The starting design was a 113-residue nanobody set against the Protein NO VEIN C-terminal domain-containing protein from Halobacteria. Every structure and binding outcome described here was computed, not measured in a laboratory.

Target sequence: MSRSSNASRYGSLAEKYLADERGLVLDGQHTSWCDARFQNGTPVEIKSAMVSTGYFQIYRKYHEKLREAGGWYGFVVYREHGDEIRVLKTRMTRPSRLPLQSLWSPTGGHRDSEKAKISFSEICCD

Starting nanobody: DVQLQASGGGSVQAGGSLRLSCVASQNVLSFIRLGWYRQVPGSQRERVALIFEETFVYAGSVEGRFTISRDNAKNSIYLQMNNLKPEDSAVYYCRAERRRAYWGQGTQVTVSS

The two are predicted to dock like this:
Amino acid sequence: MSRSSNASRYGSLAEKYLADERGLVLDGQHTSWCDARFQNGTPVEIKSAMVSTGYFQIYRKYHEKLREAGGWYGFVVYREHGDEIRVLKTRMTRPSRLPLQSLWSPTGGHRDSEKAKISFSEICCD
Amino acid sequence: DVQLQASGGGSVQAGGSLRLSCVASQNVLSFIRLGWYRQVPGSQRERVALIFEETFVYAGSVEGRFTISRDNAKNSIYLQMNNLKPEDSAVYYCRAERRRAYWGQGTQVTVSS
């Protein structure tokens, strides 16, 4: 219960930081595939994870919507400190630059959806 | 207007510690960003540490050695600098921002080998 609540809080902190740092407008409409936009309306999907997790999870359905919309991912890697976070790395990248073709797999009980795990090293490398 | 007064600089041998202070003329909670920057002559000012709400960010070169903090009762922000290296020698500036940025006057840190 408290760990789940802290993870939601940490995600919100990471999202606000990235939006502030990159000049993004957070989407108050809560679309299922987009958390933010650049000033010109270009959609941004923000993904955050603790450094100990080692990867981000991406769902194929939303990845394809983001790619088709000409959007971006905004990745944040952080370490938790109680109620606070310490941001270690951020990266803005296009969906087409992620090496996902062979990584799609079905989600647990929902066979008509796919997800991929992409390691921090695949995102944070030059 | 907002005034920021930086202090705490000085000379120290490598491996030593210093604590920088920056006193604001207004409540530090009124700012969305509080930070420390440093500048070596001939280079651009670089961000060393940042507080953005409950989010803390450090330059990679100081991670694990420096800690930014704030004290709301004293309207101050601090930079605790441990295990100092000669390459940390610079003028250090505090910065506070809400709609616009305000800068302290700087305090010199000199680390000798």

Residues are numbered sequentially along each chain, not by an antibody scheme. The nanobody bound in the model mainly through its second hypervariable loop, CDR2. Its residues 54 and 56 made backbone hydrogen bonds to a target strand at Ile85 and Val87, while its Phe52, Thr55 and Val57 leaned on the target's Tyr17 in a neighboring helix. Salt bridges joined the binder's Arg33, Arg47 and Glu63 to the target's Asp20, Glu21 and Arg79, respectively.

Each trial made one substitution in the baseline, meaning the best design up to that point.

## Trial 1: Arg33 to serine

Serine went in place of the binder's Arg33, the CDR1 residue paired with the target's Asp20. One would expect this variant to bind far more weakly than the baseline. It had no reliable docked pose, probably because short, neutral serine could not replace the salt bridge.

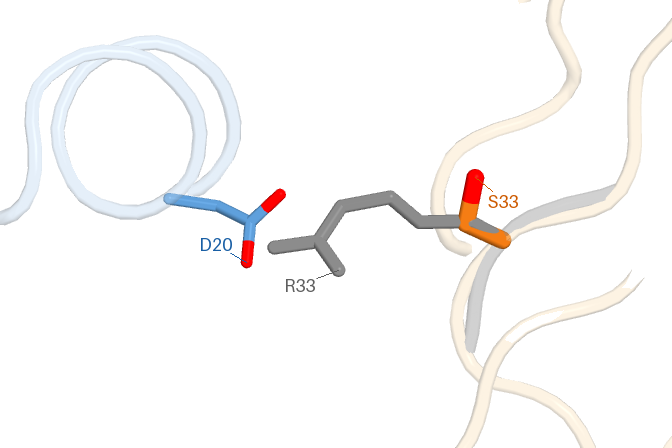
Serine (orange) in place of Arg33 (gray), overlaid on the baseline pose, with the target's Asp20 in blue. Only one of the repeated predictions is pictured each time, with dashes for its possible hydrogen bonds; the text goes by what most predictions agree on, which may be fewer bonds.

## Trial 2: Phe52 to tryptophan

In CDR2, the binder's Phe52 rested against Lys16, Tyr17 and Asp20 of the target helix. With tryptophan in its place, the complex was predicted to form much less readily. No convincing arrangement emerged, suggesting that the larger double ring did not fit there.

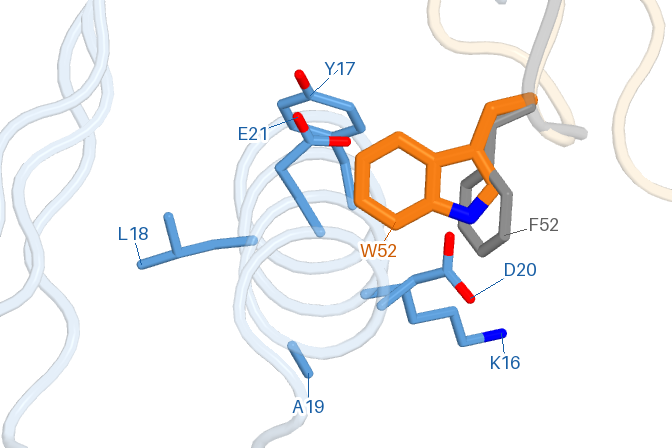
Tryptophan in place of Phe52, overlaid on the baseline pose near the target's Lys16, Tyr17 and Asp20.

## Trial 3: Tyr58 to arginine

This trial put arginine in place of the binder's Tyr58, a CDR2 residue lying against the target's Arg86. The takeaway was that predicted binding deteriorated sharply. The variant could not be placed with confidence. An aromatic ring can pack well against arginine, whereas a second positive charge may have repelled it.

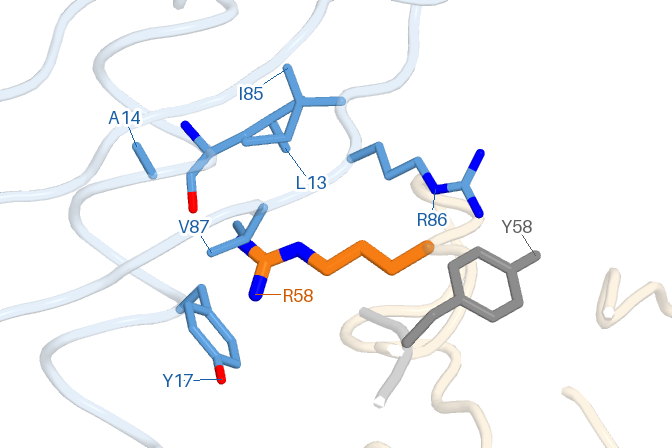
Arginine in place of Tyr58, overlaid on the baseline pose near the target's Ile85, Arg86 and Val87.

## Trial 4: Glu97 to glutamine

Glutamine went in place of the binder's Glu97, in CDR3, which had no consistent contact with the target. Of the two designs, the better predicted binder was the variant, and it became the baseline. Gln97 made no lasting contact either, so the interface did not explain the gain. Removing a negative charge may have helped indirectly.

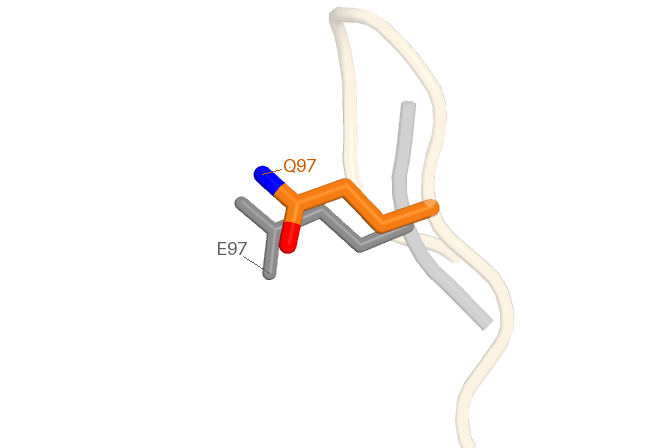
Glutamine in place of Glu97, with no target residue close enough to draw.

## Trial 5: Phe52 to tyrosine

Tyrosine in place of the binder's Phe52 added a hydroxyl to the ring that touched the target's Lys16, Tyr17 and Asp20. As a result, much of the predicted affinity was lost. The pose became uncertain, hinting that the site had little room for even one extra polar group.

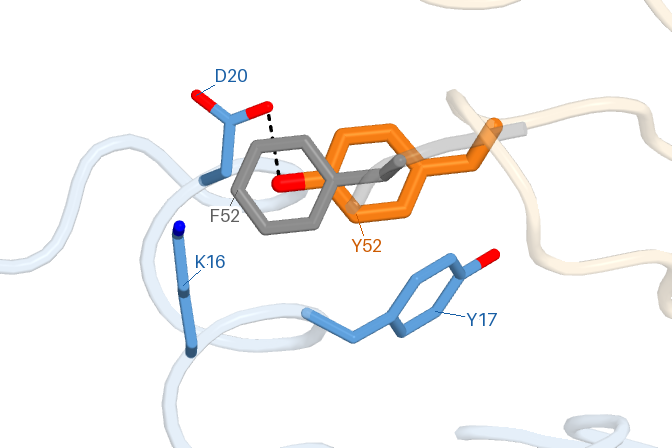
Tyrosine in place of Phe52, with the target's Lys16, Tyr17 and Asp20.

## Trial 6: Phe56 to asparagine

The binder's Phe56 packed against the target's Glu84 and made backbone hydrogen bonds with Ile85 and Val87. With asparagine in its place, one would expect much weaker binding. No dependable pose was found. Asparagine has the same backbone groups, but it is small, polar and less inclined to form a strand, which may have unsettled the pairing.

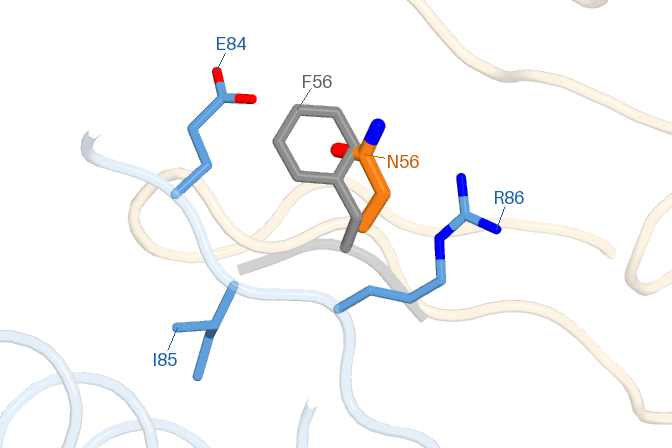
Asparagine in place of Phe56, overlaid on the baseline pose by the target's Glu84, Ile85 and Arg86.

## Trial 7: Glu54 to leucine

Leucine went in place of the binder's Glu54, which touched the target's Leu13 and similarly charged Glu84 and made a backbone hydrogen bond with Ile85. The complex was predicted to form more readily, and the substitution was carried forward alongside Gln97. Leu54 kept both packing contacts and the hydrogen bond. It likely helped by removing the repulsion between two acids while offering the target's Leu13 a nonpolar neighbor.

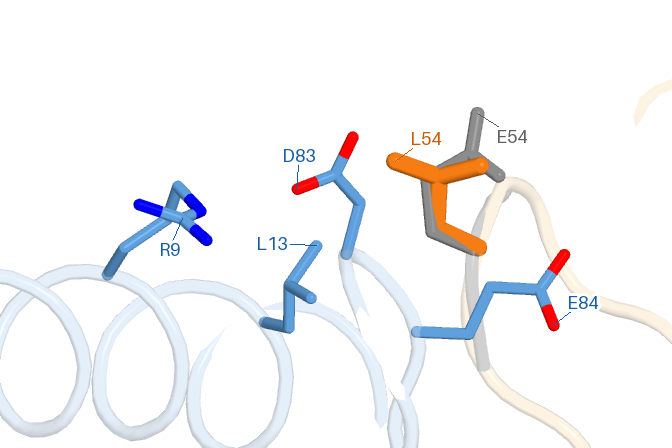
Leucine in place of Glu54, with the target's Arg9, Leu13, Asp83 and Glu84.

## Trial 8: Thr55 to leucine

The binder's Thr55 sat among the target's Tyr17, Ile85 and Val87, between helix and strand. The takeaway for leucine in its place was a steep decline in predicted binding. The variant found no clear seat on the target. Although the surroundings were largely hydrophobic, leucine was probably too long for the space.

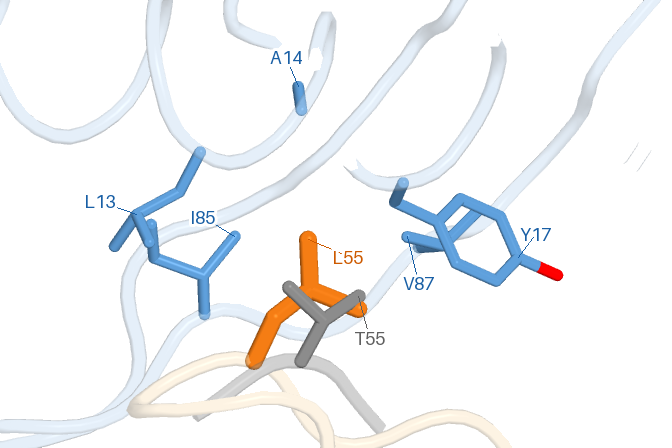
Leucine in place of Thr55, with the target's Leu13, Tyr17, Ile85 and Val87.

## Trial 9: Phe56 to leucine

Leucine went in place of the binder's Phe56, which lay against the target's Glu84 and paired through its backbone with Ile85 and Val87. Neither design was clearly the better predicted binder, so the baseline stayed. Leu56 reproduced all those contacts. Taken with the asparagine result, this suggested that the position needed nonpolar bulk but not necessarily a ring.

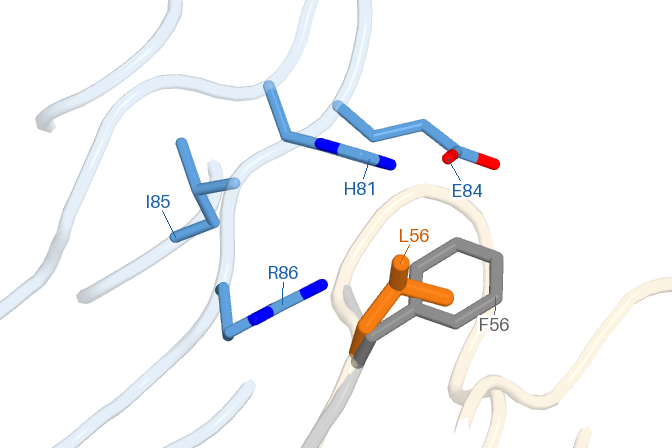
Leucine in place of Phe56, with the target's His81, Glu84, Ile85 and Arg86.

## Trial 10: Phe52 to asparagine

Asparagine in place of the binder's Phe52 put a small amide where the ring had met the target's Lys16, Tyr17 and Asp20. Predicted affinity fell a long way as a result. The docking was unreliable, plausibly because asparagine could not cover the same stretch of helix.

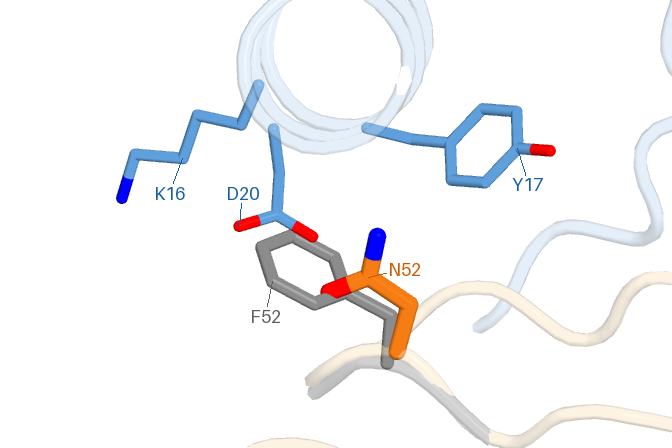
Asparagine in place of Phe52, overlaid on the baseline pose by the target's Lys16, Tyr17 and Asp20.

## Trial 11: Leu54 to threonine

Threonine went in place of the binder's Leu54, which touched the target's Leu13 and Glu84 and hydrogen-bonded to the Ile85 backbone. One would expect this variant to bind far less tightly than the baseline.

Thr54 kept only the Glu84 contact. The binder's Thr55 also lost touch with the target's Val87, although its Glu63 picked up a contact with the target's Leu88. Threonine was probably too short to reach Leu13, and the lost backbone bond suggested that the loop had loosened from the strand.

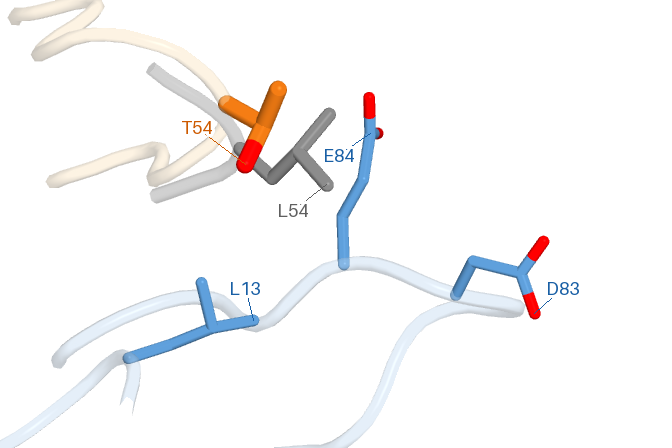
Threonine in place of Leu54, with the target's Leu13, Asp83 and Glu84.

## Trial 12: Arg33 to proline

The binder's Arg33 formed a salt bridge with the target's Asp20. With proline in its place, the complex was expected to form far less readily. No trustworthy pose remained. As with serine, the missing charge was a likely cause, and proline may also have distorted the backbone.

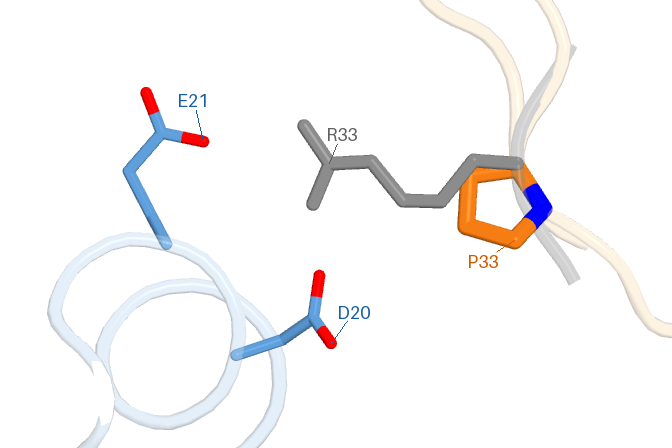
Proline in place of Arg33, overlaid on the baseline pose near the target's Asp20 and Glu21.

## Trial 13: Phe52 to lysine

This trial put lysine in place of the binder's Phe52, opposite the target's Lys16, Tyr17 and Asp20. The takeaway was that predicted binding worsened greatly, and the variant had no well-defined pose. Lysine could in principle pair with Asp20, but it lacked a flat packing face and would also sit near Lys16. The site seemed to favor phenylalanine's particular size and nonpolar shape.

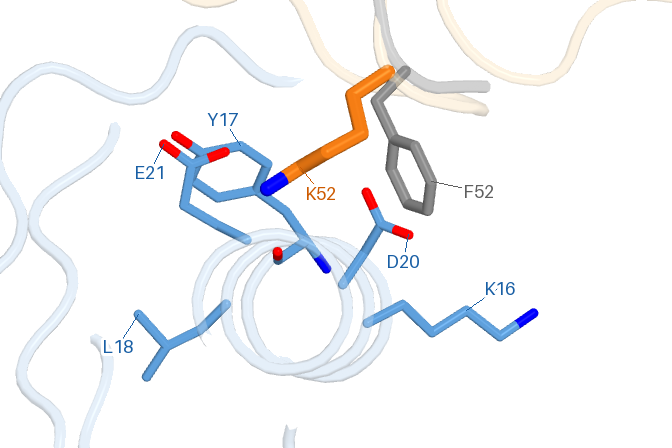
Lysine in place of Phe52, overlaid on the baseline pose near the target's Lys16, Tyr17, Asp20 and Glu21.

## Trial 14: Leu54 to lysine

Lysine went in place of the binder's Leu54, beside the target's Leu13, Glu84 and Ile85. Neither variant nor baseline had a clear predicted advantage, and leucine stayed.

Lys54 preserved the packing and the backbone bond, and added a salt bridge with the target's Asp83. Its long hydrocarbon stem apparently stood in for leucine. The new charge pair brought no evident gain, perhaps because it had to compete with water.

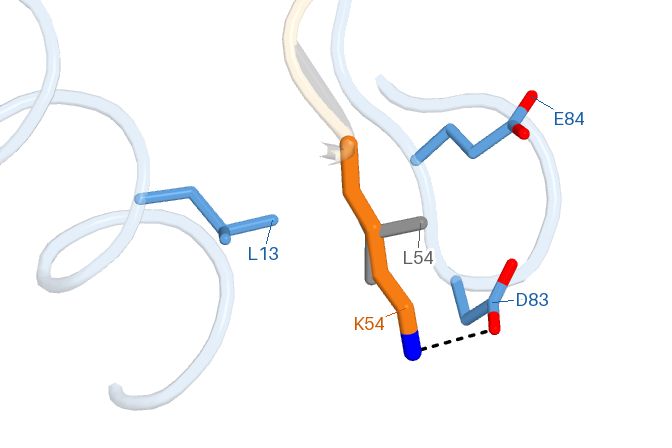
Lysine in place of Leu54, with the target's Leu13, Asp83 and Glu84.

## Trial 15: Phe56 to aspartate

Aspartate went in place of the binder's Phe56, which touched the target's Glu84 and was hydrogen-bonded to the backbone of Ile85 and Val87. The result was a large loss of predicted affinity, with no credible pose. Aspartate shared asparagine's lack of nonpolar bulk, and its charge may also have been repelled by Glu84.

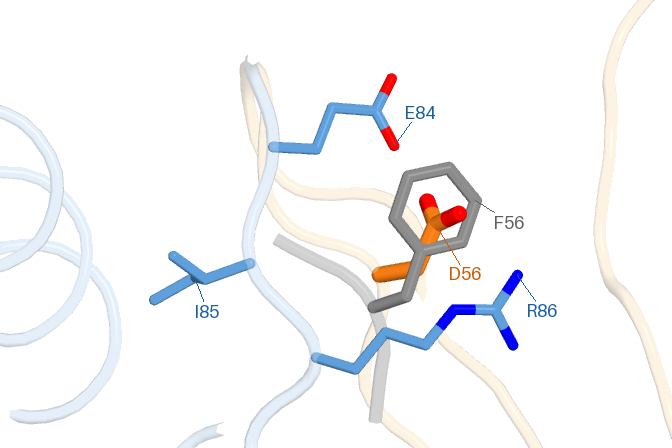
Aspartate in place of Phe56, with the target's Glu84, Ile85 and Arg86.

## Trial 16: Thr55 to methionine

Methionine in place of the binder's Thr55 brought a flexible, unbranched chain to the spot bordered by the target's Tyr17, Ile85 and Val87. One would expect it to bind much more weakly than the baseline. Its position on the target was left in doubt. Like leucine, methionine probably needed more room than this site offered.

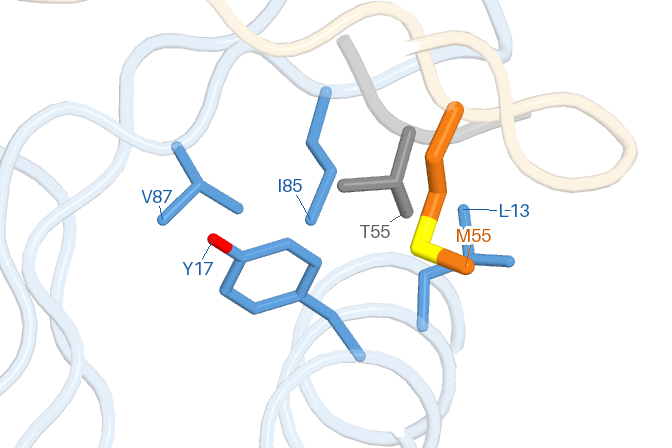
Methionine in place of Thr55, with the target's Leu13, Tyr17, Ile85 and Val87.

## Trial 17: Leu54 to phenylalanine

The binder's Leu54 packed against the target's Leu13 and Glu84, with a backbone bond to Ile85. With phenylalanine in its place, the complex was predicted to form about as readily, so the baseline was unchanged. Phe54 held the same contacts, though the binder's Thr55 no longer touched the target's Val87. Position 54 appeared to accept varied shapes that reached Leu13 without bringing a negative charge.

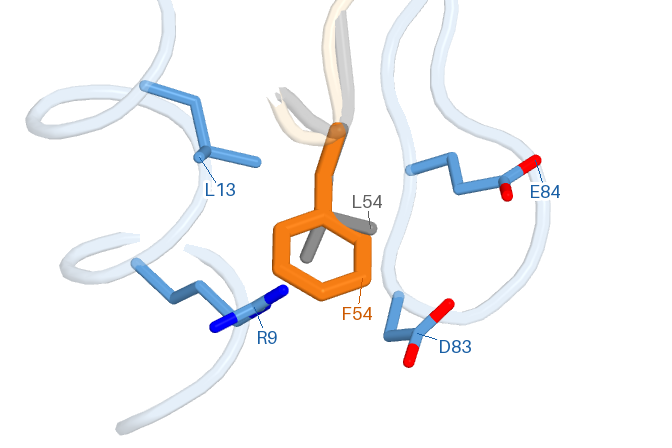
Phenylalanine in place of Leu54, with the target's Arg9, Leu13, Asp83 and Glu84.

## Trial 18: Tyr58 to lysine

Lysine went in place of the binder's Tyr58, whose ring lay against the target's Arg86. The takeaway was that computed binding deteriorated badly.

Lys58 made no persistent contact with the target. The binder's Phe56 now touched Arg86, but its Glu63 lost the salt bridge it had been making with that arginine, and its Arg47 lost a hydrogen bond to the target's Tyr17. As with arginine at this position, trading the ring for a positive charge beside Arg86 was the likely problem.

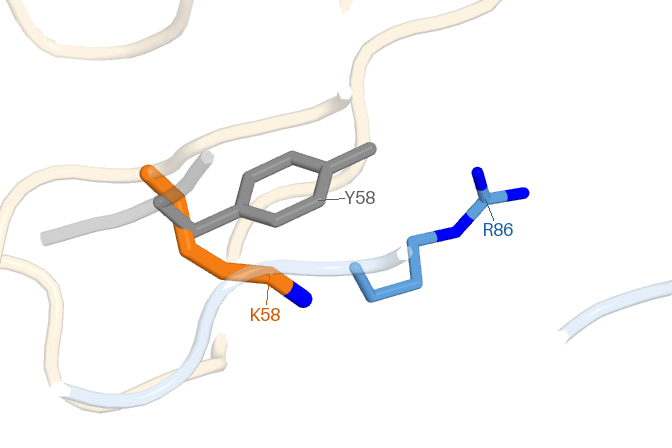
Lysine in place of Tyr58, with the target's Arg86.

## Trial 19: Thr55 to valine

Valine in place of the binder's Thr55 swapped a hydroxyl for a methyl group amid the target's Tyr17, Ile85 and Val87. Of the two designs, the variant was the better predicted binder, and it became the baseline.

Val55 kept all three contacts and added the target's Leu13. Valine has nearly the same compact, branched shape as threonine, so it probably matched the hydrophobic surroundings without the crowding suspected for leucine and methionine.

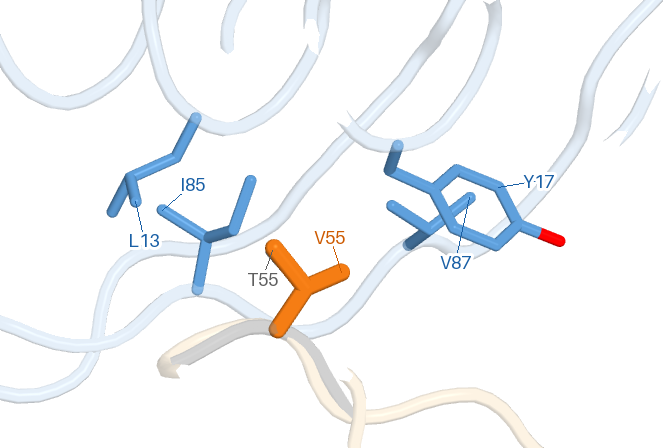
Valine in place of Thr55, with the target's Leu13, Tyr17, Ile85 and Val87.

## The best design

The best design carried glutamine in place of Glu97, leucine in place of Glu54 and valine in place of Thr55. It was predicted to bind far better than the starting nanobody, with a confidently modelled interface.

Final nanobody: DVQLQASGGGSVQAGGSLRLSCVASQNVLSFIRLGWYRQVPGSQRERVALIFELVFVYAGSVEGRFTISRDNAKNSIYLQMNNLKPEDSAVYYCRAQRRRAYWGQGTQVTVSS

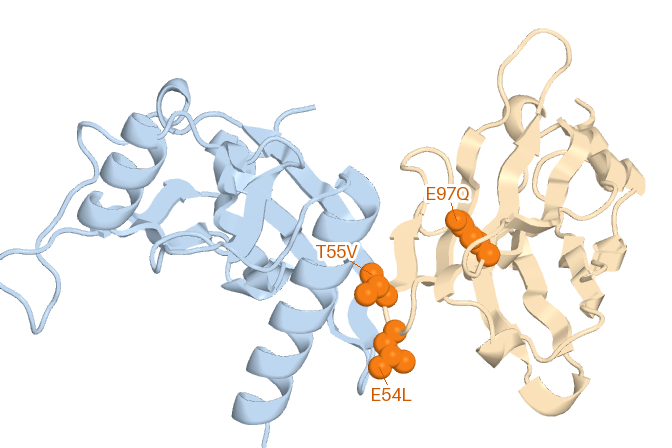
The whole final complex, with the target in pale blue, the binder in pale orange and the substituted side chains as orange spheres.

## What this target wants

The predictions favored a CDR2 that paired with the target's strand at Ile85 and Val87 while packing against the adjacent helix. In the final model, salt bridges accompanied that core, linking the binder's Arg33, Arg47, Glu53 and Glu63 to the target's Asp20, Glu21, Lys16 and Arg86, respectively. Of those binder residues, only Arg33 was varied, and the predictions favored keeping it. They also preferred glutamine to glutamate at binder position 97, for reasons the contacts did not reveal.

Two binder positions looked especially selective. Position 52 favored phenylalanine over larger, smaller and more polar alternatives. Position 55 favored compact, nonpolar valine, with longer side chains best avoided.

Two others allowed more freedom. Position 54 favored enough length to reach the target's Leu13 and no negative charge beside its Glu84, with leucine, lysine and phenylalanine all serving. Position 56 accepted phenylalanine or leucine, but not small polar or acidic residues. At binder position 58, the predictions favored keeping tyrosine against the target's Arg86 and avoiding a positive charge.